Nanobody recognition of a HEPN domain-containing protein

The nanobody covered a largely helical surface of its target, a HEPN domain-containing protein. Aromatic and methionine side chains lay there among polar ones, and an adjoining loop presented a glutamate beside an arginine.

Target sequence: MDKDEWFKQADYDMDTAEFMFSGERYFYSVFMCHLSIEKALKGLYIRKFKDAPPKTHNLLYLLEFIDLELTEDTYDFVFTLNRVSVLTRYPDDLQKMLEDYNKEKTNEILGKGKELLKWLKSK

Starting nanobody sequence: QWQLVESGGGLVQAGGSLRLSCTASGFTVSRHFMGWYRQTAGNEREWVAFIGNAGKTNYADSVKGRFTISRDNAKNTVYLQMNSLKPEDTAVYYCAAFDPSIFQLSWGQGTPVTVSS

Computed backbone of the complex, before any changes:
Amino acid sequence: MDKDEWFKQADYDMDTAEFMFSGERYFYSVFMCHLSIEKALKGLYIRKFKDAPPKTHNLLYLLEFIDLELTEDTYDFVFTLNRVSVLTRYPDDLQKMLEDYNKEKTNEILGKGKELLKWLKSK
Amino acid sequence: QWQLVESGGGLVQAGGSLRLSCTASGFTVSRHFMGWYRQTAGNEREWVAFIGNAGKTNYADSVKGRFTISRDNAKNTVYLQMNSLKPEDTAVYYCAAFDPSIFQLSWGQGTPVTVSS
């Protein structure tokens, strides 16, 4: 799978994130936003190294390989988004994650996610 | 294979009504999140309406009070009733369904709607 296919899959995930937002499924919206950025980073990885990307959901780990220059605001956003990279098996952790995401917070994350996706695809 | 087939589009005068249909095959509409989108030439696809598996609905602000999404489980079909149509509602309307097994949307082919003044 080449960079262009990774970028297409990232676009599909962002479309799904917006769809979940329209249905007020805010945690799932953020989850799909994270997957979109992960796939864009994997697309940049394969362009740079011509080899299969690491099998990880950790955005910060992927960024270490790609050596992009991020503003402090962008880095902080990726750090925050990376929180959802681990699906929890414990009910209290899931309940807390569901309570952390409302319409306003999720809309902010989607806006920043779309901007970041566009920026990553330009590289 | 999931398939979505839209119908019911056409030409209508402003103030008029249309009902769009989206007939599904390969899955049961009552068990899945579904929605309507629309697209004008040169623009991004715009969300219009959502219906969840429990029947909860939501709408874009631009269509609230004028459009209604509903479903007929016996016909495996989702509807978009569009009332008080305006020229700015002119677009190609697409049905979408979320497939949770692959975390992707499936799309119909679209049905064009033209609202003349």

Residues are numbered sequentially along each chain, without an antibody numbering scheme. At the outset, binder Phe33, Tyr37, Phe50, Phe98 and Leu105 surrounded target Phe19. The binder's second complementarity-determining region (CDR2) lay along target Ser22, Gly23 and Glu24, while CDR3 reached target Gln9, Tyr12 and Met32. All structures and changes in binding described here were computed, not measured. Every swap was made in the binder, starting from the best design so far.

Step 1. Phe103→Leu replaced a CDR3 ring that rested against target Phe31 and Met32. The variant's predicted affinity increased, and the swap was kept. Leucine retained only the Met32 contact, so the contacts did not explain the gain, although a smaller hydrophobic side chain may have fitted more easily.

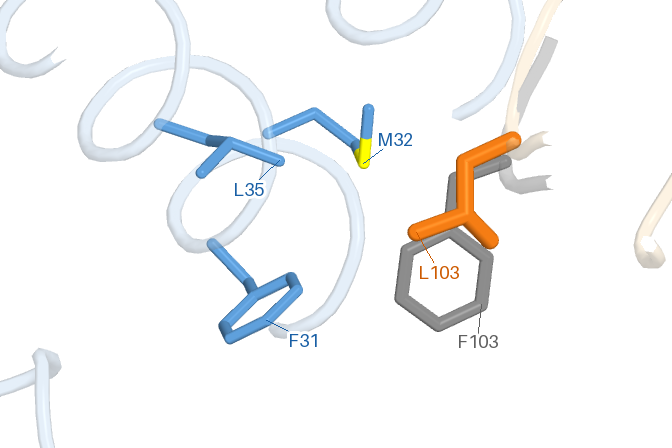
Phe103→Leu, with the old side chain in gray, the new one in orange, and target Phe31, Met32 and Leu35 in blue. Here and below, any dashes link polar atoms that lie close in one sampled model; the text counts only contacts that most of the models share.

Step 2. Phe33→Asp changed a CDR1 residue that touched target Phe19, Met20 and Arg25. This binder was predicted to outperform the best design so far by a wide margin, and was carried forward. Aspartate gave up Met20, stayed against Phe19 and formed a salt bridge with Arg25, which also gained a hydrogen bond to binder Asn53. Pairing the arginine's charge was probably worth more than covering it with a ring.

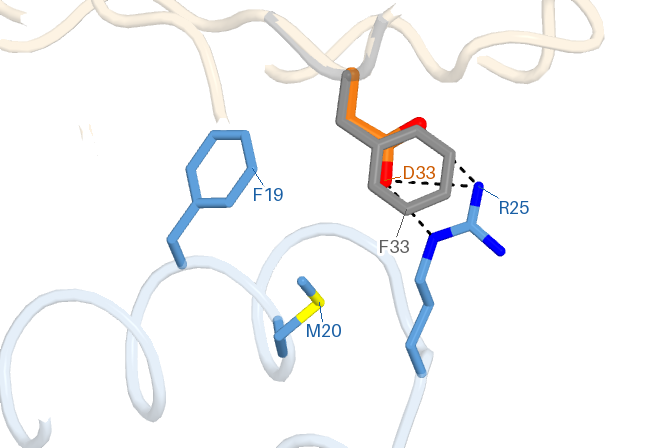
Phe33→Asp beside target Phe19, Met20 and Arg25.

Step 3. Asp33→Met, Phe50→Leu, Asn58→Gln and Phe98→Lys came together. The old residues supplied the salt bridge to target Arg25, two rings against target Phe19 and a hydrogen bond to the backbone of target Ser22. The modelled interaction was far weaker than that of the best design so far, and the set was dropped. No reliable binding geometry emerged, perhaps because charge pairing and aromatic packing were removed at once.

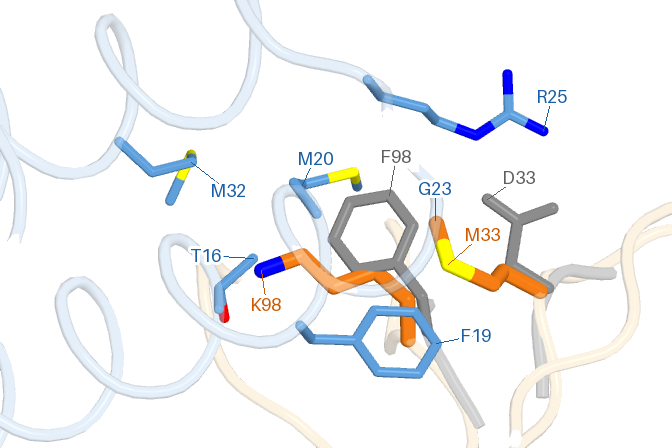
Phe98→Lys and Asp33→Met, overlaid on the earlier pose near target Thr16, Phe19, Met20 and Arg25.

Step 4. Asn58→Thr altered the CDR2 residue hydrogen-bonded to the backbone of target Ser22. It left predicted binding about as strong as before and was not kept. Threonine preserved the bond, and both it and binder Lys56 gained packing against target Glu24, apparently to little effect.

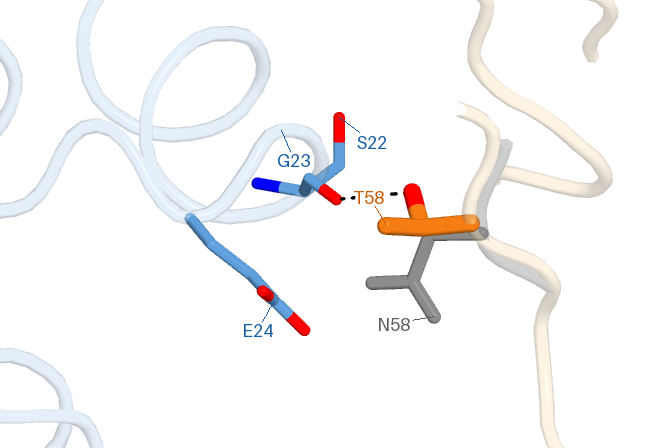
Asn58→Thr beside target Ser22, Gly23 and Glu24.

Step 5. Leu103→Phe restored the original ring where leucine now touched target Met32 and made a backbone hydrogen bond to target Thr16. The variant showed reduced predicted binding, so leucine stayed. Phenylalanine still reached Met32, but the Thr16 bond vanished, as did that between binder Asn53 and target Arg25. The larger ring may have shifted the binder's seating.

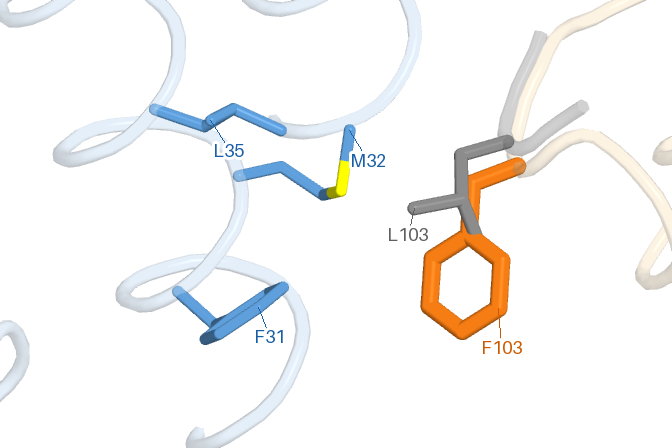
Leu103→Phe beside target Phe31, Met32 and Leu35.

Step 6. Phe98→Val changed a CDR3 residue lying across target Thr16, Phe19 and Met20. Computed affinity decreased, and the swap was discarded. Valine kept the latter two contacts but lost Thr16, suggesting that it was too short to span the patch.

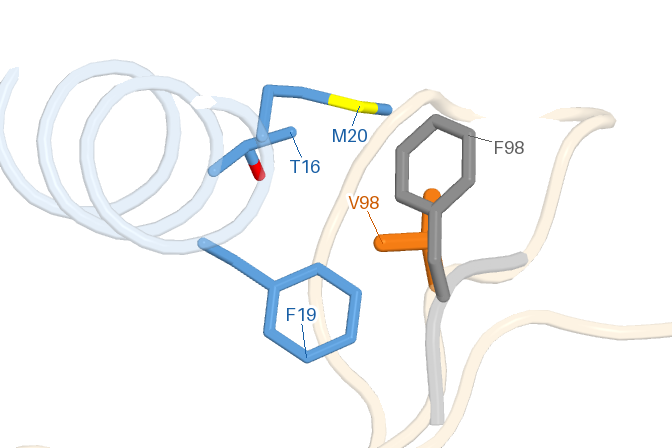
Phe98→Val beside target Thr16, Phe19 and Met20.

Step 7. Gly35→Glu, Phe50→Val, Phe98→Asn and Leu105→Tyr all bordered target Phe19, which the glycine grazed and the other three pressed against. This binder was predicted to fall far short of the best design so far and was set aside. It could not be placed with confidence. Disruption of the hydrophobic enclosure around Phe19 was a plausible cause, though no single swap could be blamed.

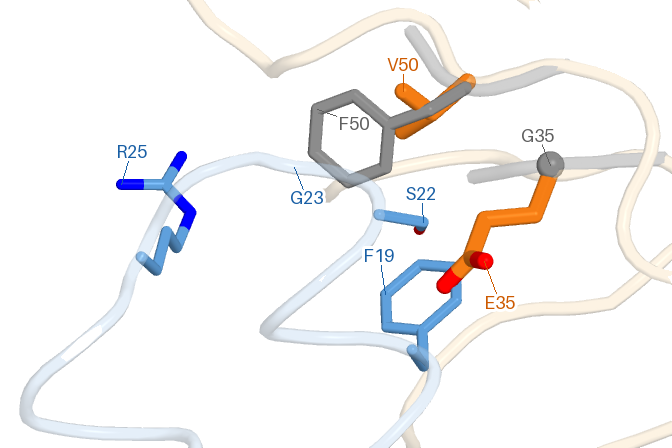
Phe50→Val and Gly35→Glu, overlaid on the earlier pose near target Phe19, Ser22, Gly23 and Arg25.

Step 8. Asp33→Glu, Met34→Arg, Gly35→Tyr and Leu105→Ala changed the partner of target Arg25, two residues at the fringe of target Phe19, and a leucine against target Asp15 and Phe19. With these swaps the predicted interaction was far weaker, and none was kept. The complex was left uncertain, but added bulk in CDR1 and lost leucine packing could both have contributed.

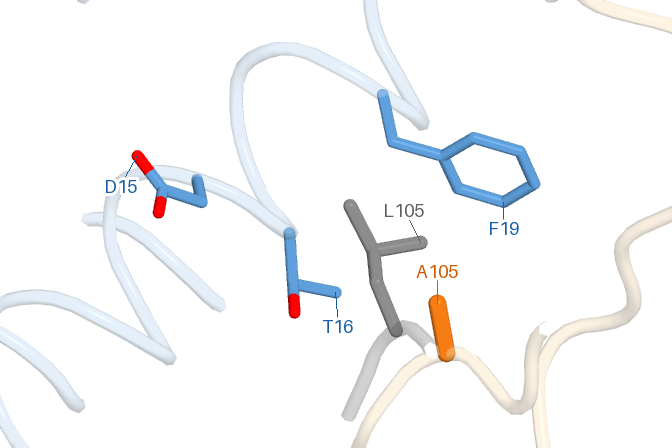
Leu105→Ala beside target Asp15, Thr16 and Phe19.

Step 9. Gln104→Pro replaced a CDR3 residue that hydrogen-bonded to target Gln9 and leaned on target Tyr12. It rendered the nanobody a far poorer binder in the prediction and was rejected. No dependable pose was found. Proline has no hydrogen-bonding side chain and restricts the backbone, so it may have both removed a contact and distorted the loop.

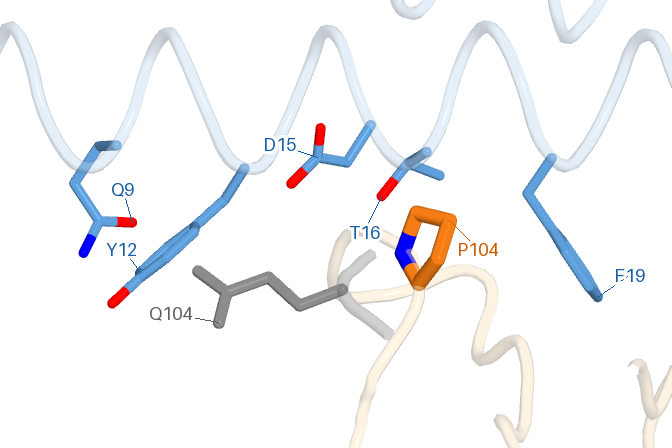
Gln104→Pro, overlaid on the earlier pose near target Gln9, Tyr12 and Thr16.

Step 10. Phe50→Trp, Gly52→Arg, Asn53→Phe and Leu103→Gln were combined. Binder Phe50 had covered target Phe19, Ser22 and Gly23, the glycine and asparagine had met target Arg25, and the leucine had touched target Thr16 and Met32. The variant showed greatly reduced computed binding and was dropped. Its placement was unresolved, and an arginine introduced beside the target's own was one of several possible causes.

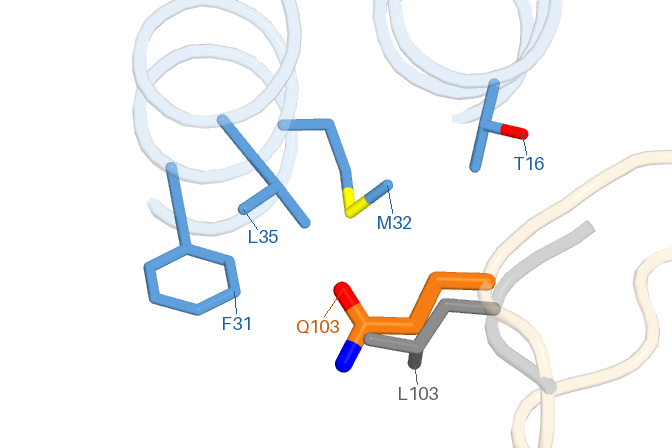
Leu103→Gln, overlaid on the earlier pose near target Thr16, Phe31, Met32 and Leu35.

Step 11. Phe50→Trp, Gly52→Glu, Phe98→Tyr and Gln104→Met altered two rings on target Phe19, the glycine skirting target Arg25 and the partner of target Gln9. Predicted affinity fell sharply, and the set was abandoned. Without a trustworthy structure, crowding in CDR2 and loss of the Gln9 bond remained conjectures.

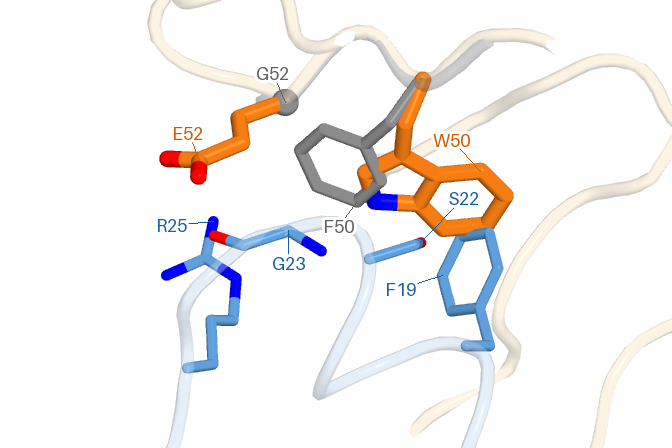
Phe50→Trp and Gly52→Glu, overlaid on the earlier pose near target Phe19, Ser22, Gly23 and Arg25.

Step 12. Asp33→Phe, Met34→Thr, Asn53→Asp and Ala54→Glu changed both polar partners of target Arg25 and two residues with little or no target contact. This binder underperformed the best design so far in predicted binding and was not retained. Phe33 regained its original packing at the expense of the salt bridge, neither new acid engaged the target steadily, and binder Leu103 lost target Met32. Nearby negative charge apparently did not substitute for Asp33.

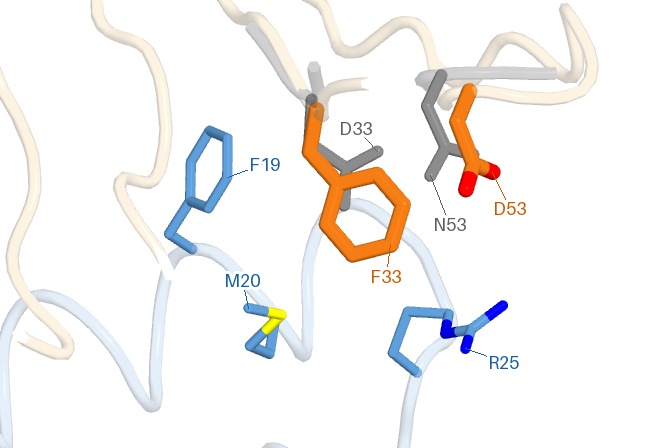
Asp33→Phe and Asn53→Asp beside target Phe19, Met20 and Arg25.

Step 13. Gln104→Arg exchanged the residue contacting target Gln9 and Tyr12. The modelled interaction roughly matched that of the best design so far, and glutamine stayed. Arginine reproduced both contacts, suggesting that another long, hydrogen-bonding side chain could serve.

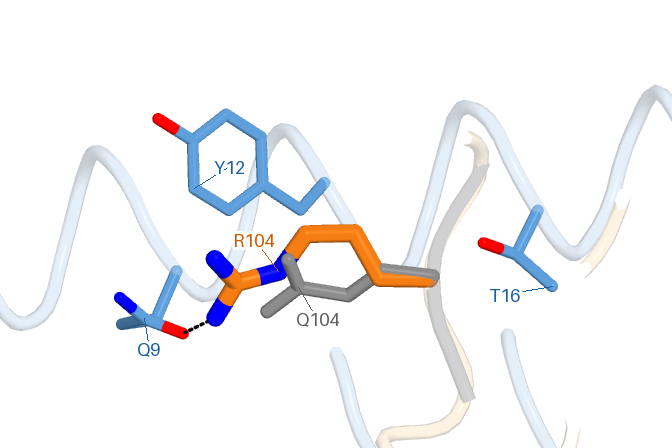
Gln104→Arg beside target Gln9, Tyr12 and Thr16.

Step 14. Met34→Glu put a charge at a CDR1 position that only brushed target Phe19. It made expected binding neither appreciably stronger nor weaker and was not adopted. Glutamate's contact was equally marginal, which probably explained the indifference.

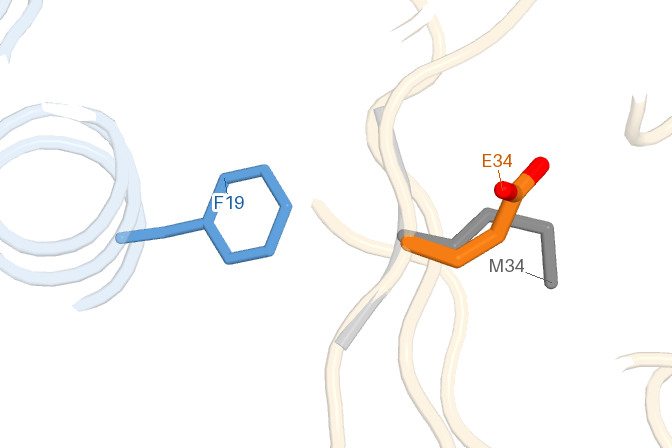
Met34→Glu near target Phe19.

Step 15. Asp33→Phe, Lys56→Arg, Leu103→Gln and Leu105→Ile replaced the salt-bridge partners of target Arg25 and Glu24, along with leucines resting on target Met32, Asp15 and Phe19. The variant showed much poorer predicted binding and was discarded. No credible arrangement emerged. Step 2 pointed to the loss of Asp33 as a likely contributor, but the other swaps could have added to it.

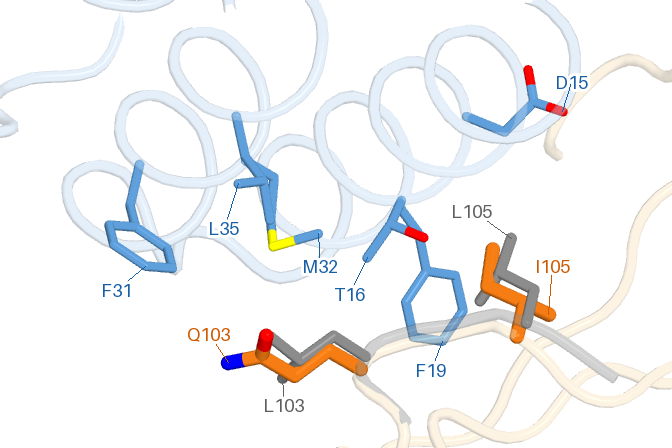
Leu103→Gln and Leu105→Ile beside target Asp15, Thr16, Phe19 and Met32.

Step 16. Asn53→Asp, Lys56→His, Asn58→Thr and Phe98→Tyr changed the CDR2 partners of target Arg25, Glu24 and Ser22, and the ring across target Thr16, Phe19 and Met20. Predicted affinity increased, and all four were carried forward. Asp53 made a second salt bridge to Arg25, while His56 traded the Glu24 bridge for a hydrogen bond to the backbone of target Gly23. Thr58 kept the Ser22 bond and touched Glu24, and Tyr98 preserved the ring's contacts. Fuller pairing of the arginine may have helped, but its share could not be isolated.

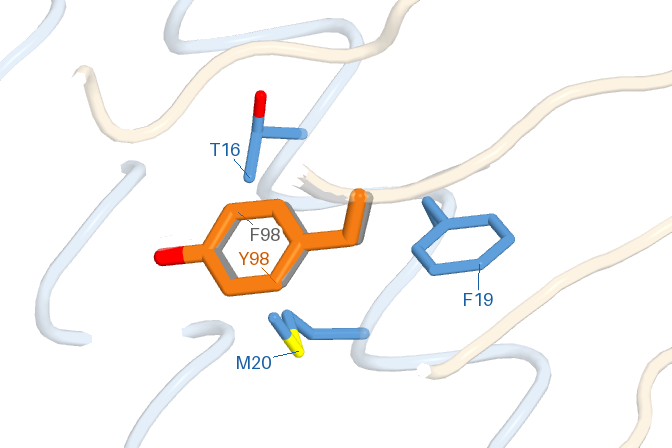
Phe98→Tyr beside target Thr16, Phe19 and Met20.

Step 17. Tyr98→Trp enlarged the ring lying on target Thr16, Phe19 and Met20. It rendered the binder less potent in the prediction, so tyrosine stayed. Tryptophan held all three contacts, but binder Leu103 lost its hydrogen bond to target Thr16 and its contact with target Met32. The bulkier ring probably displaced that part of CDR3.

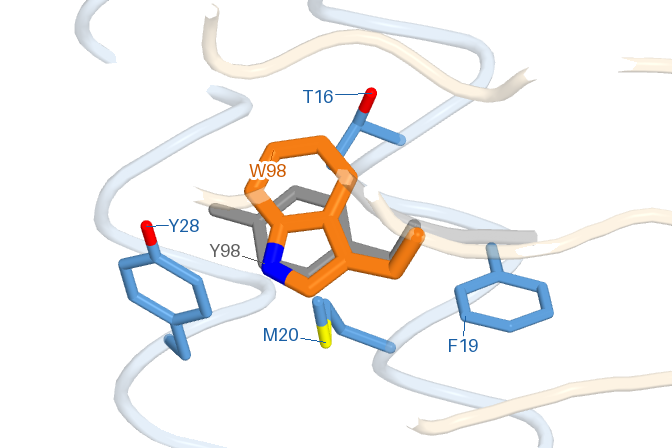
Tyr98→Trp beside target Thr16, Phe19, Met20 and Tyr28.

Step 18. Gly52→Asp added an acid where the CDR2 glycine just reached target Arg25. The variant showed greatly reduced predicted binding and was rejected. It had no reliable pose to inspect. Despite the complementary charge, there may have been no room for a side chain, or the loop may have needed glycine's flexibility.

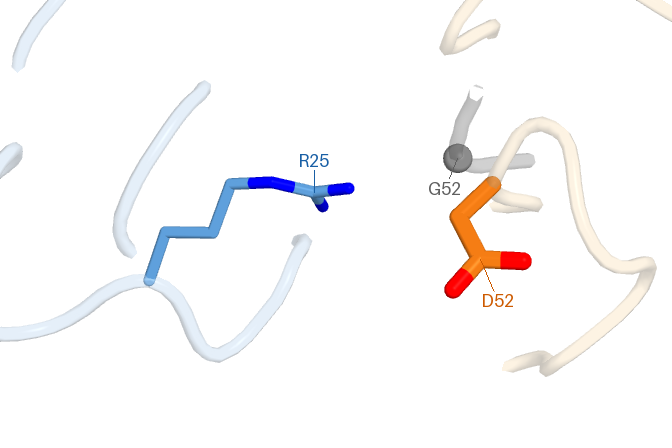
Gly52→Asp near target Arg25.

Step 19. Met34→Ile introduced a branched side chain at the edge of target Phe19. Computed affinity was essentially maintained, and methionine stayed. Isoleucine also made only glancing contact, consistent with a minor role for this position.

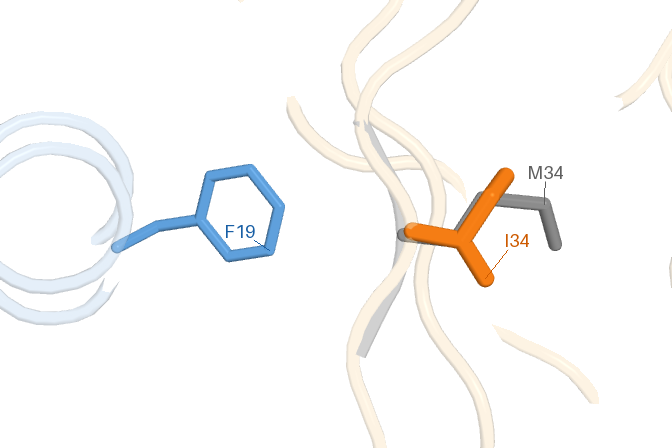
Met34→Ile near target Phe19.

The best design overall came from step 16. It carried Phe33→Asp, Asn53→Asp, Lys56→His, Asn58→Thr, Phe98→Tyr and Phe103→Leu, had a confidently modelled interface, and was predicted to bind far better than the starting nanobody.

Final sequence: QWQLVESGGGLVQAGGSLRLSCTASGFTVSRHDMGWYRQTAGNEREWVAFIGDAGHTTYADSVKGRFTISRDNAKNTVYLQMNSLKPEDTAVYYCAAYDPSILQLSWGQGTPVTVSS

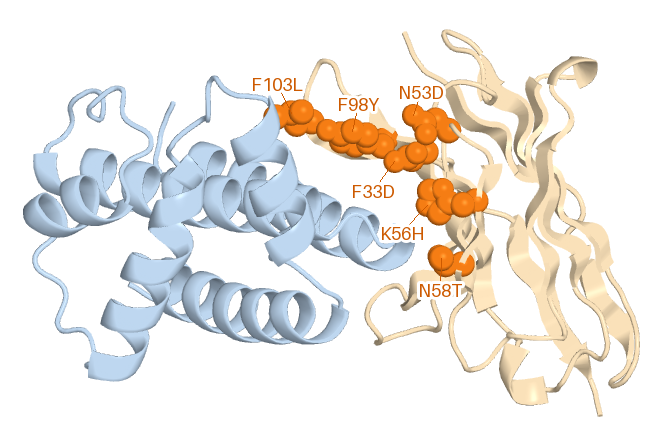
The final complex, with the target in pale blue, the binder in pale orange and side chains that differ from the start as orange spheres.

The predictions favored a hydrophobic enclosure for target Phe19, built from binder Tyr37, Phe50, Tyr98 and Leu105, next to acidic partners for target Arg25. Binder Asp33 had the clearest support, whereas Asp53 succeeded only within a group of swaps. Binder position 98 suited a single aromatic ring better than valine or tryptophan, position 103 suited leucine better than phenylalanine, and position 104 accepted glutamine or arginine against target Gln9 and Tyr12. Binder Trp47, His56 and Thr58 supplied hydrogen bonds along target Ser22 and Gly23, while binder position 34 tolerated both single swaps tried. The predictions argued against proline at 104, against replacing Gly52 even with a complementary acid, and against stripping several hydrophobic side chains from around target Phe19 at once.